The target is a plasmid pRiA4b Orf3-like domain-containing protein from Bacillus.

Target sequence: MKCYQLHLELVGCPFPIWRKVILPAKLTFDDLHDVIQCLFQWEHQHLFEFTVGKYVISAPPDLSISFSTLGMTTPSPMLHANKTMLFEHIQKKDQIFQYVYDFGDHWLLQIQVENVLDQSSDEVTCIGGKNAAPLEDIGGIPGYLEFLEAIKNTSHPQHKLYSEWDLLDFDSSFFDIQEVNKGLAYCD

Starting minibinder: SEEIMEELRKAIDKIIELVKKYEKEIKKEIYDKAIKELEKIKEDPNGEAALRIAKRDLSKEAKKLGLEEHLDKLMGLYTIALSKYSQ

This is the structural model for those sequences.
Amino acid sequence: MKCYQLHLELVGCPFPIWRKVILPAKLTFDDLHDVIQCLFQWEHQHLFEFTVGKYVISAPPDLSISFSTLGMTTPSPMLHANKTMLFEHIQKKDQIFQYVYDFGDHWLLQIQVENVLDQSSDEVTCIGGKNAAPLEDIGGIPGYLEFLEAIKNTSHPQHKLYSEWDLLDFDSSFFDIQEVNKGLAYCD
Amino acid sequence: SEEIMEELRKAIDKIIELVKKYEKEIKKEIYDKAIKELEKIKEDPNGEAALRIAKRDLSKEAKKLGLEEHLDKLMGLYTIALSKYSQ
């Protein structure tokens, strides 16, 4: 069956945070959202959208408002994520598209199609990654960077808060491919 | 510019309006902190760090109340306005 190898990279961080996944082309964009949530250990608490060429692909019932079109007078064409399959808009190696999770924190991923494969399995498999994903609701890239400084520096105003939240031992370099793949087995 | 700053204040006011509408349903500590930080940001956007922390708790309350989509849209308007102000 037709599969994609995707490289997903968080944009705006001064050090790399990325995942690589192989998945069936027949998945919907809503399924890809679920895969991304598992890859980055996010908790499905916020809106998301994909930007693929001229299209915005999202799940919310109100398609008149999206992050990419907020404050604009000419909105992009919008599609439902649960009714749009990946192969309908992703065709070739080296194609790049975008995903935003949480319109406030603005977790932006650049997604590149590294390969188009033919596989006998329809399993979703993480094949690589680097560094921990930022915590849910930590405040986007700026909040994450402040968090990392705060846990290292006892003089930081928020150090005590993160100590009380039991977060001082957070390791920004941690990535366990086996743990991620265990999660993916139950994500779809 | 003054026009960009007014756009930012309007985005913040919409968030304040939503939070105040649900004052009785939101945990008092979370409500009080959210309103306090939102009012501070209106006067000085450099206080954004405290708003990020308040957003975490406010987002959890919004999910419990079925408001997560509405809050995300309003936070998106704020994020866009803030990016224009910071340029």

Every structure and binding outcome here comes from computation, not experiment.

Round 1 tries p.Lys55Thr + p.Thr79Val + p.Ile80Phe. On binder helix 3, Lys55 forms salt bridges with target Asp102, Asp105 and Asp137. On helix 4, Thr79 hydrogen-bonds to the backbone of target Gly104, and Ile80 rests against target Phe67 and Leu70. The model suggests far looser binding than for the parent, the best design so far. No reliable bound arrangement emerges. Losing both a positive charge and a hydroxyl is a plausible cause.

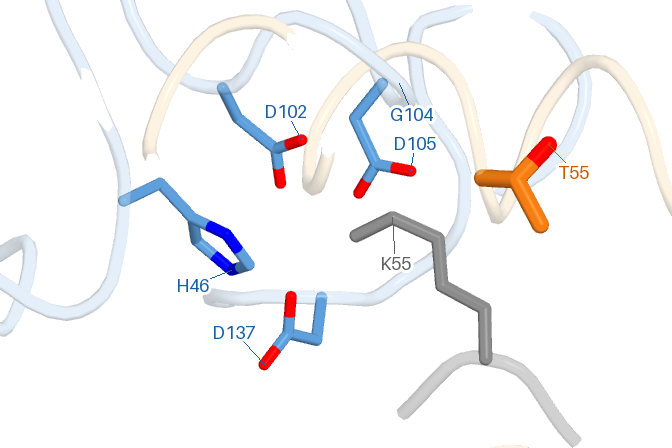
The p.Lys55Thr swap, overlaid on the parent's pose, with the old side chain gray, the new one orange, and target residues including Asp102, Asp105 and Asp137 blue. Dashes in these pictures mark polar contacts in a single prediction; some don't hold up in repeat predictions, and the text doesn't count them.

Round 2 makes p.Asp72Leu + p.Lys73Glu + p.Met75His on helix 4. Asp72 hydrogen-bonds to target His46 and the Leu47 backbone, Lys73 leans on target Ile65, and Met75 grazes target Phe103 and Gly104. The short version: binding is predicted to be worse. The binder docks differently, with His75 bonding to target His46 while Leu72 and Glu73 find no lasting partner. Leucine cannot make the aspartate's hydrogen bonds, which may hold the original orientation.

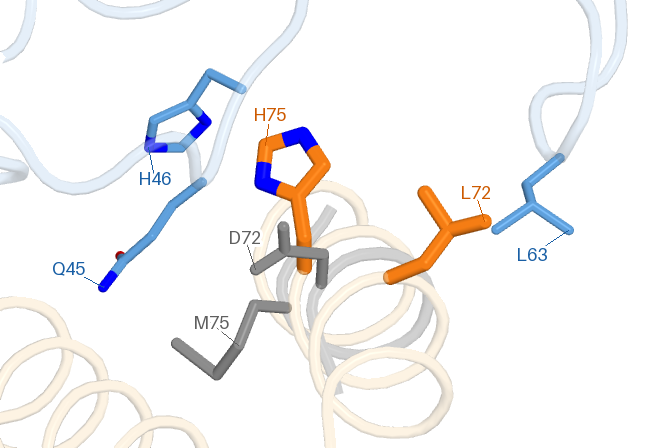
The p.Asp72Leu and p.Met75His swaps near target Gln45, His46 and Leu63, with the parent overlaid on the new pose.

Round 3 combines p.Lys60Arg + p.Glu69Arg + p.Met75Ile. Lys60, on helix 3, has no regular target partner, Glu69 on helix 4 lies against target Leu47 and Pro61, and Met75 only skims the surface. The calculation places this variant far below the parent. Its placement is too uncertain to read contacts from, so neither the charge reversal nor the other swaps can be singled out.

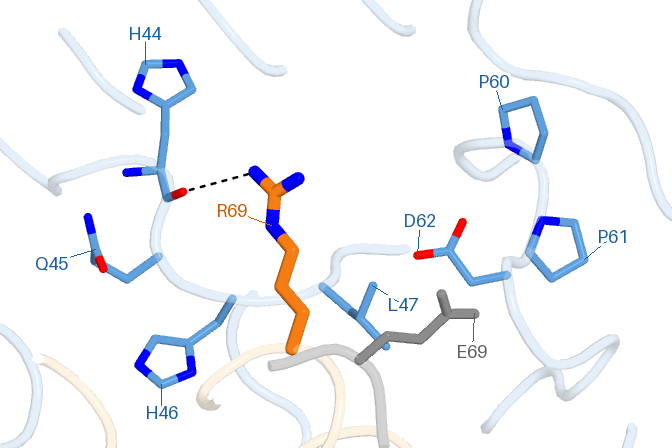
The p.Glu69Arg swap near target Leu47, Pro60, Pro61 and Asp62.

Round 4 tests p.Gly47Ala + p.Glu48Gln + p.His70Glu, in a binder loop, helix 3 and helix 4 respectively. None of the old residues consistently touches the target. Relative to the parent, the set is predicted to favor complex formation strongly, and it becomes the new parent. The new residues make no lasting contact either, so contacts do not explain the gain. Alanine might stiffen the loop, and glutamine might ease repulsion from an acidic target surface.

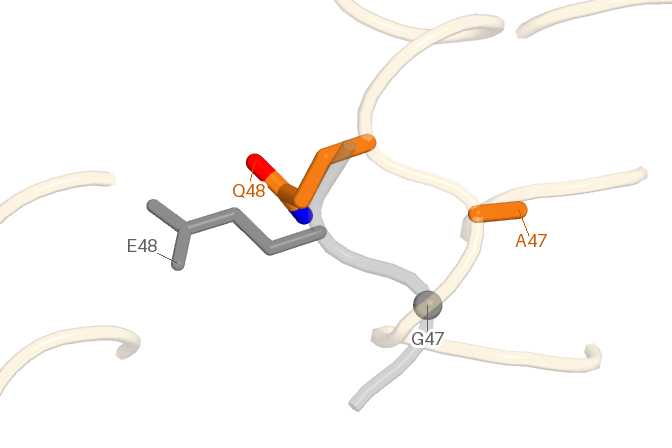
The p.Glu48Gln and p.Gly47Ala swaps, with no target residue near enough to draw.

Round 5 introduces p.Lys10Glu + p.Lys73Leu. Lys10, on helix 1, is not part of the interface, while Lys73 meets target Ile65. Predicted binding worsens. Leu73 nestles among target Leu47, Ile65 and Phe103, and Glu10 stays out of contact. The extra hydrophobic packing does not account for the decline, though giving up positive charge near an acidic site might.

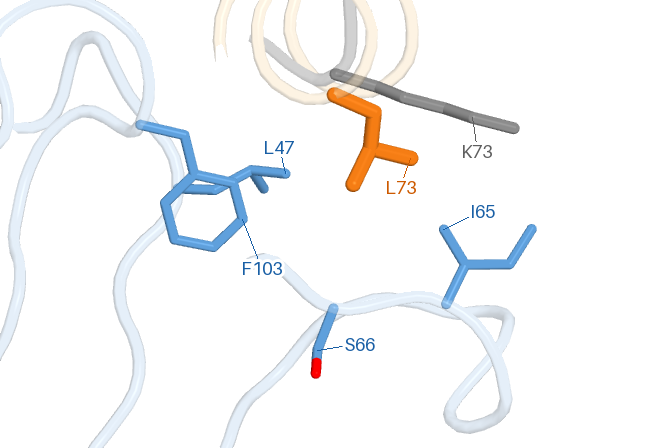
The p.Lys73Leu swap beside target Leu47, Ile65 and Phe103.

Round 6 pairs p.Ile41Val + p.Glu69Ser. Ile41, on helix 2, has no stable target contact, and Glu69 sits against target Leu47. The model says the pair strengthens the interface, so both swaps carry forward. Ser69 keeps the same partner, and Val41 gains none. Removing a charge beside a hydrophobic residue could help, but the swaps are not tested separately.

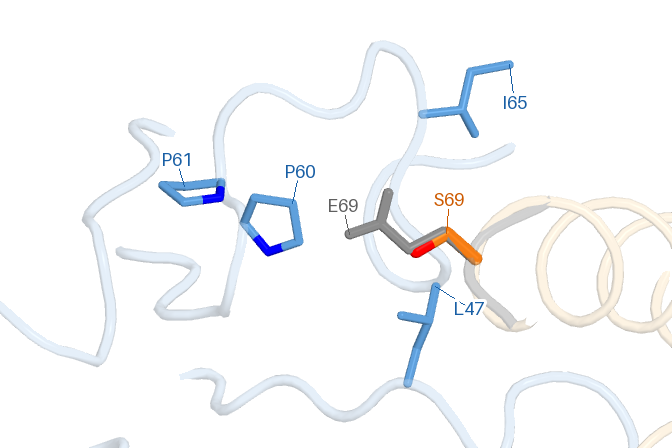
The p.Glu69Ser swap near target Leu47, Pro60, Pro61 and Ile65.

Round 7 applies p.Glu68Tyr + p.Asp72Val + p.Thr79Ile to helix 4. Glu68 brushes target Gln45, while Asp72 and Thr79 make their hydrogen bonds to the target's His46, Leu47 and Gly104. The modeled complex suggests much looser binding. The binder adopts another pose, in which Tyr68 bonds to target His46 and Asp137, Val72 touches target His46, and Ile79 meets target Phe103. These contacts apparently cannot replace the polar ones lost.

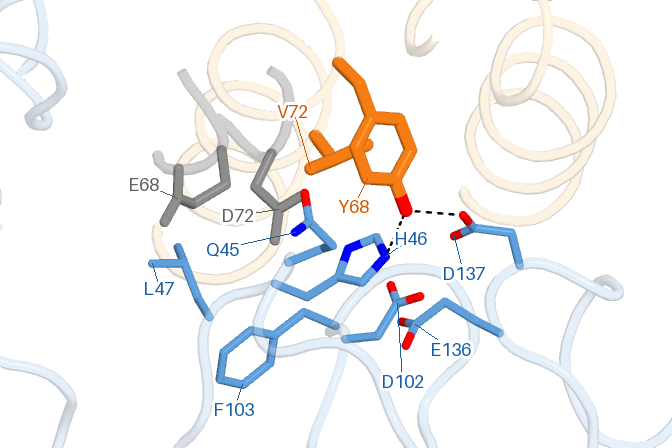
The p.Asp72Val and p.Glu68Tyr swaps near target Gln45, His46, Leu47 and Asp137.

Round 8 tries p.Asp72Leu + p.Leu77His on helix 4. Asp72 holds target His46 and Leu47 despite the like charge of nearby target Asp102, and Leu77 packs with target Leu70. In short, binding is expected to be worse. The binder shifts, Leu72 moves onto target Phe103 and Gly104, and His77 has no lasting partner. Binder Gln48 and Glu68 gain contacts as Ala49 and Arg52 lose some. The aspartate's hydrogen bonds may be worth more than relief from repulsion.

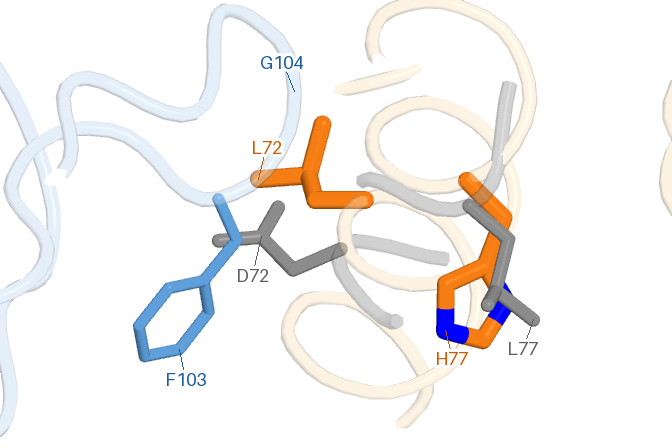
The p.Asp72Leu and p.Leu77His swaps near target Phe103 and Gly104, with the parent overlaid on the new pose.

Round 9 restores starting residues with p.Gln48Glu + p.Ser69Glu + p.Glu70His. Of the outgoing residues, only Ser69 regularly touches the target, at Leu47. The prediction ranks this variant far beneath the parent. Glu69 still meets target Leu47 and His70 remains free, but Glu48 lies close to target Glu146, suggesting repulsion. Binder Ala47 and Val41 are still present, so they seem insufficient to sustain the earlier gains.

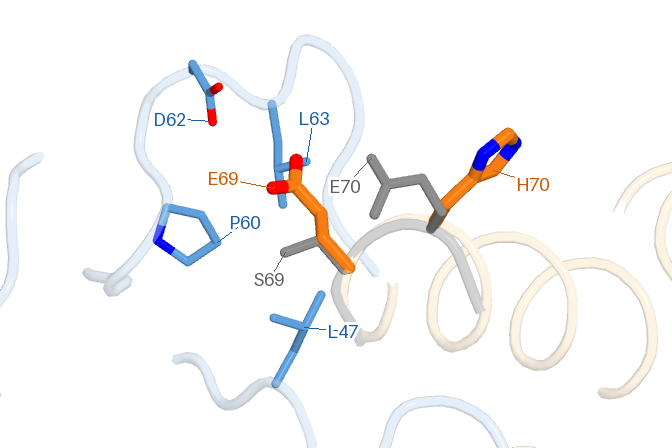
The p.Ser69Glu and p.Glu70His swaps near target Leu47, Pro60, Asp62 and Leu63.

Round 10 makes p.Ser59Gln + p.Asp72Met + p.Lys73Trp. Ser59, on helix 3, lightly touches target Gln45, His46 and Asp137. Asp72 bonds to target His46 and Leu47, and Lys73 now only grazes target Ile65. Compared with the parent, the set appears to disfavor the modeled complex strongly. The model settles on no dependable pose. Every swap adds bulk, so crowding may compound the loss of the aspartate.

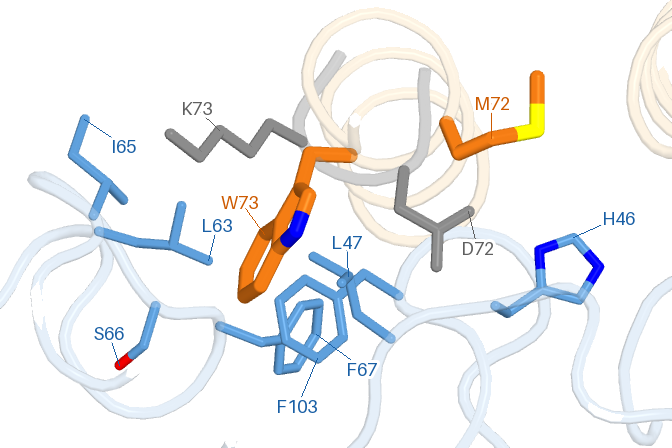
The p.Lys73Trp and p.Asp72Met swaps, overlaid on the parent's pose, near target His46, Leu47, Ile65 and Phe103.

Round 11 tests p.Arg52Thr + p.Arg56Met + p.Thr79Trp. On helix 3, Arg52 forms a salt bridge with target Glu146 and lies along target Ile138, Gly139 and Gly143, while Arg56 rests on target Asp137 and Trp165. Thr79 bonds to target Gly104. Computed binding worsens. Thr52 retains only target Ile138, Met56 keeps the arginine's partners, and Trp79 reaches target Phe67 and His106. Binder Gln48 gains contacts, but Lys55 loses a hydrogen bond to target His46. The lost polar interactions probably outweigh the new ones.

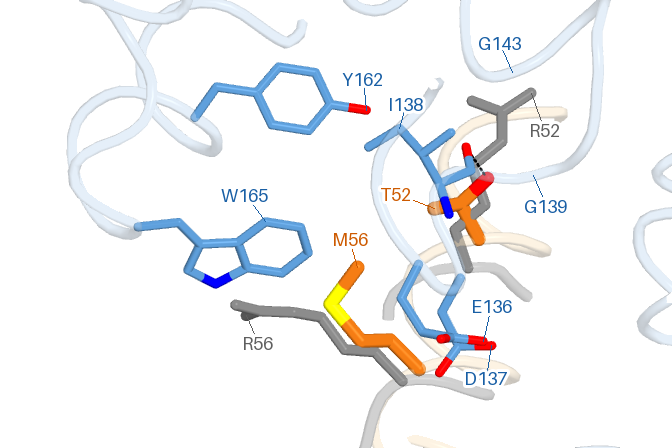
The p.Arg52Thr and p.Arg56Met swaps near target Asp137, Ile138, Gly139 and Trp165.

Round 12 pairs p.Asp72Asn + p.Met75Phe. Asp72 grips target His46 and Leu47, and Met75 sits at the edge of target Phe103 and Gly104. The model says the interface weakens sharply. It offers no trustworthy placement. Asparagine nearly matches aspartate in shape, so the charge may matter, but the rigid phenylalanine ring could equally be responsible.

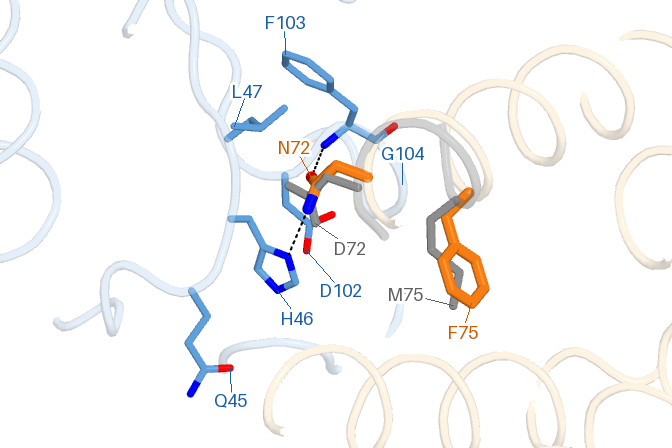
The p.Asp72Asn and p.Met75Phe swaps near target His46, Leu47, Phe103 and Gly104.

Round 13 combines p.Glu68Met + p.Ser69Trp + p.Lys73Phe. Glu68 and Lys73 make glancing contact with target Gln45 and Ile65 respectively, and Ser69 meets target Leu47. The modeled complex suggests essentially unchanged binding, and the parent stays. Met68 touches target Gln45 and Leu47, Trp69 covers target Leu47, Pro60, Pro61 and Ile65, and Phe73 reaches target Ile65, Phe67 and Leu70. Binder Thr79 gains packing on target Gly104, while Lys55 loses it and Ile80 leaves target Leu70. This patch seems to accept large rings without rewarding them.

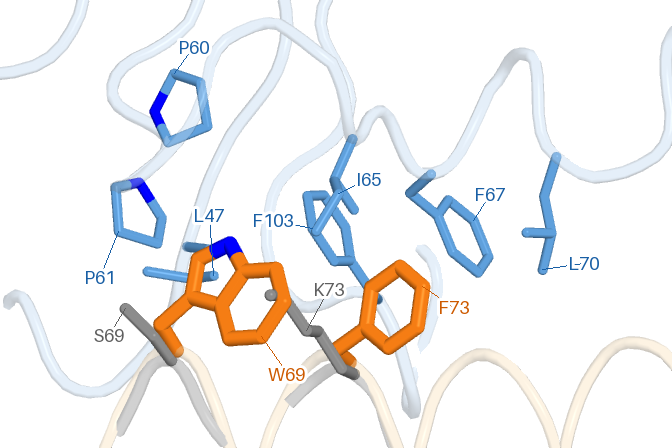
The p.Ser69Trp and p.Lys73Phe swaps against target Leu47, Pro61, Ile65 and Phe67.

Round 14 introduces p.Lys63Arg + p.Ser69Asn. Lys63, on helix 3, hydrogen-bonds to the backbone of target His44 and leans on target Gln45, while Ser69 touches target Leu47. The brief verdict: predicted binding is weaker. Arg63 bonds to target Gln45 and forms a salt bridge with target Asp137, and Asn69 meets target Leu47 and Leu63. However, binder Ala49, Arg52 and Lys55 lose their respective contacts with target Gln158, Ile138 and His46, so local gains may come at the expense of the fit along helix 3.

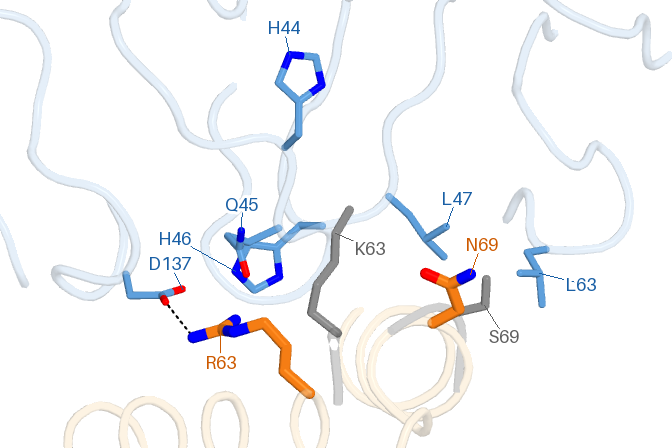
The p.Lys63Arg and p.Ser69Asn swaps near target His44, Gln45, Leu47 and Asp137.

Round 15 tries p.Ser69Asn + p.Leu71Phe. Ser69 lies against target Leu47, and Leu71, also on helix 4, has no regular target partner. The calculation puts the variant below the parent. Asn69 again meets target Leu47 and Leu63, while Phe71 stays out of contact. Asparagine is common to this decline and the previous one, which makes it a suspect, though the contacts give no clear reason.

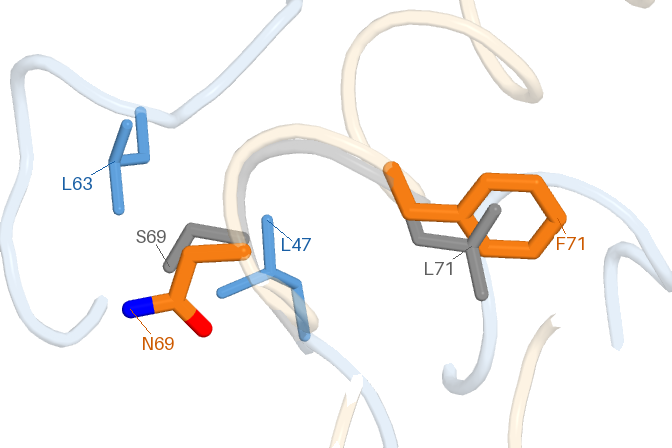
The p.Ser69Asn and p.Leu71Phe swaps near target Leu47 and Leu63.

The best design is the one from round 6, carrying p.Ile41Val + p.Gly47Ala + p.Glu48Gln + p.Glu69Ser + p.His70Glu. Its interface is modeled with confidence, and its predicted binding is far better than the starting design's.

Final minibinder: SEEIMEELRKAIDKIIELVKKYEKEIKKEIYDKAIKELEKVKEDPNAQAALRIAKRDLSKEAKKLGLESELDKLMGLYTIALSKYSQ

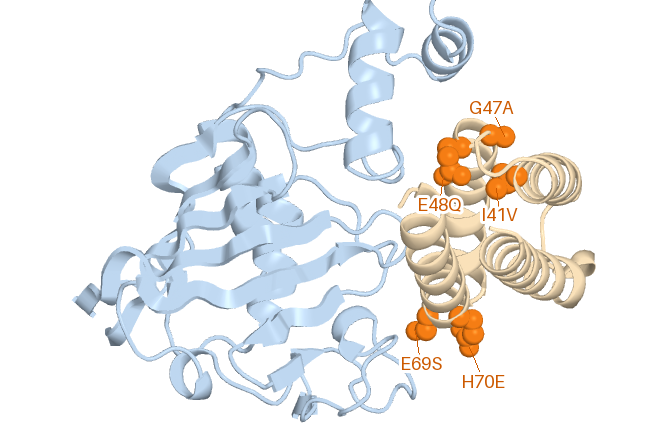
The whole final complex, with the target pale blue, the binder pale orange and side chains that differ from the start as orange spheres.

For this target, the predictions favor a binder whose helix 3 presents positive side chains to an acidic surface: Lys55 to target Asp102, Asp105 and Asp137, and Arg52 to target Glu146. Binder Arg56 and Lys63 extend that face to target Trp165 and His44, and the nonpolar Ala49 and Ile53 fit against target Gln158, Leu161 and Trp165. On helix 4, the predictions favor precise hydrogen bonds, from Asp72 to target His46 and Leu47 and from Thr79 to target Gly104. They also favor aliphatic Leu77 and Ile80 at the target's Phe67 and Leu70 patch.

At the margins, the preferred combination has neutral Gln48 and Ser69, together with Glu70. The models argue against an acid at binder position 48, near target Glu146, and against replacing binder Asp72, Met75 or Thr79, since every variant that does so fares worse. Extra hydrophobic bulk at binder positions 69 and 73 brings no predicted gain. Because the swaps always come in groups, each of these single-position preferences remains an inference.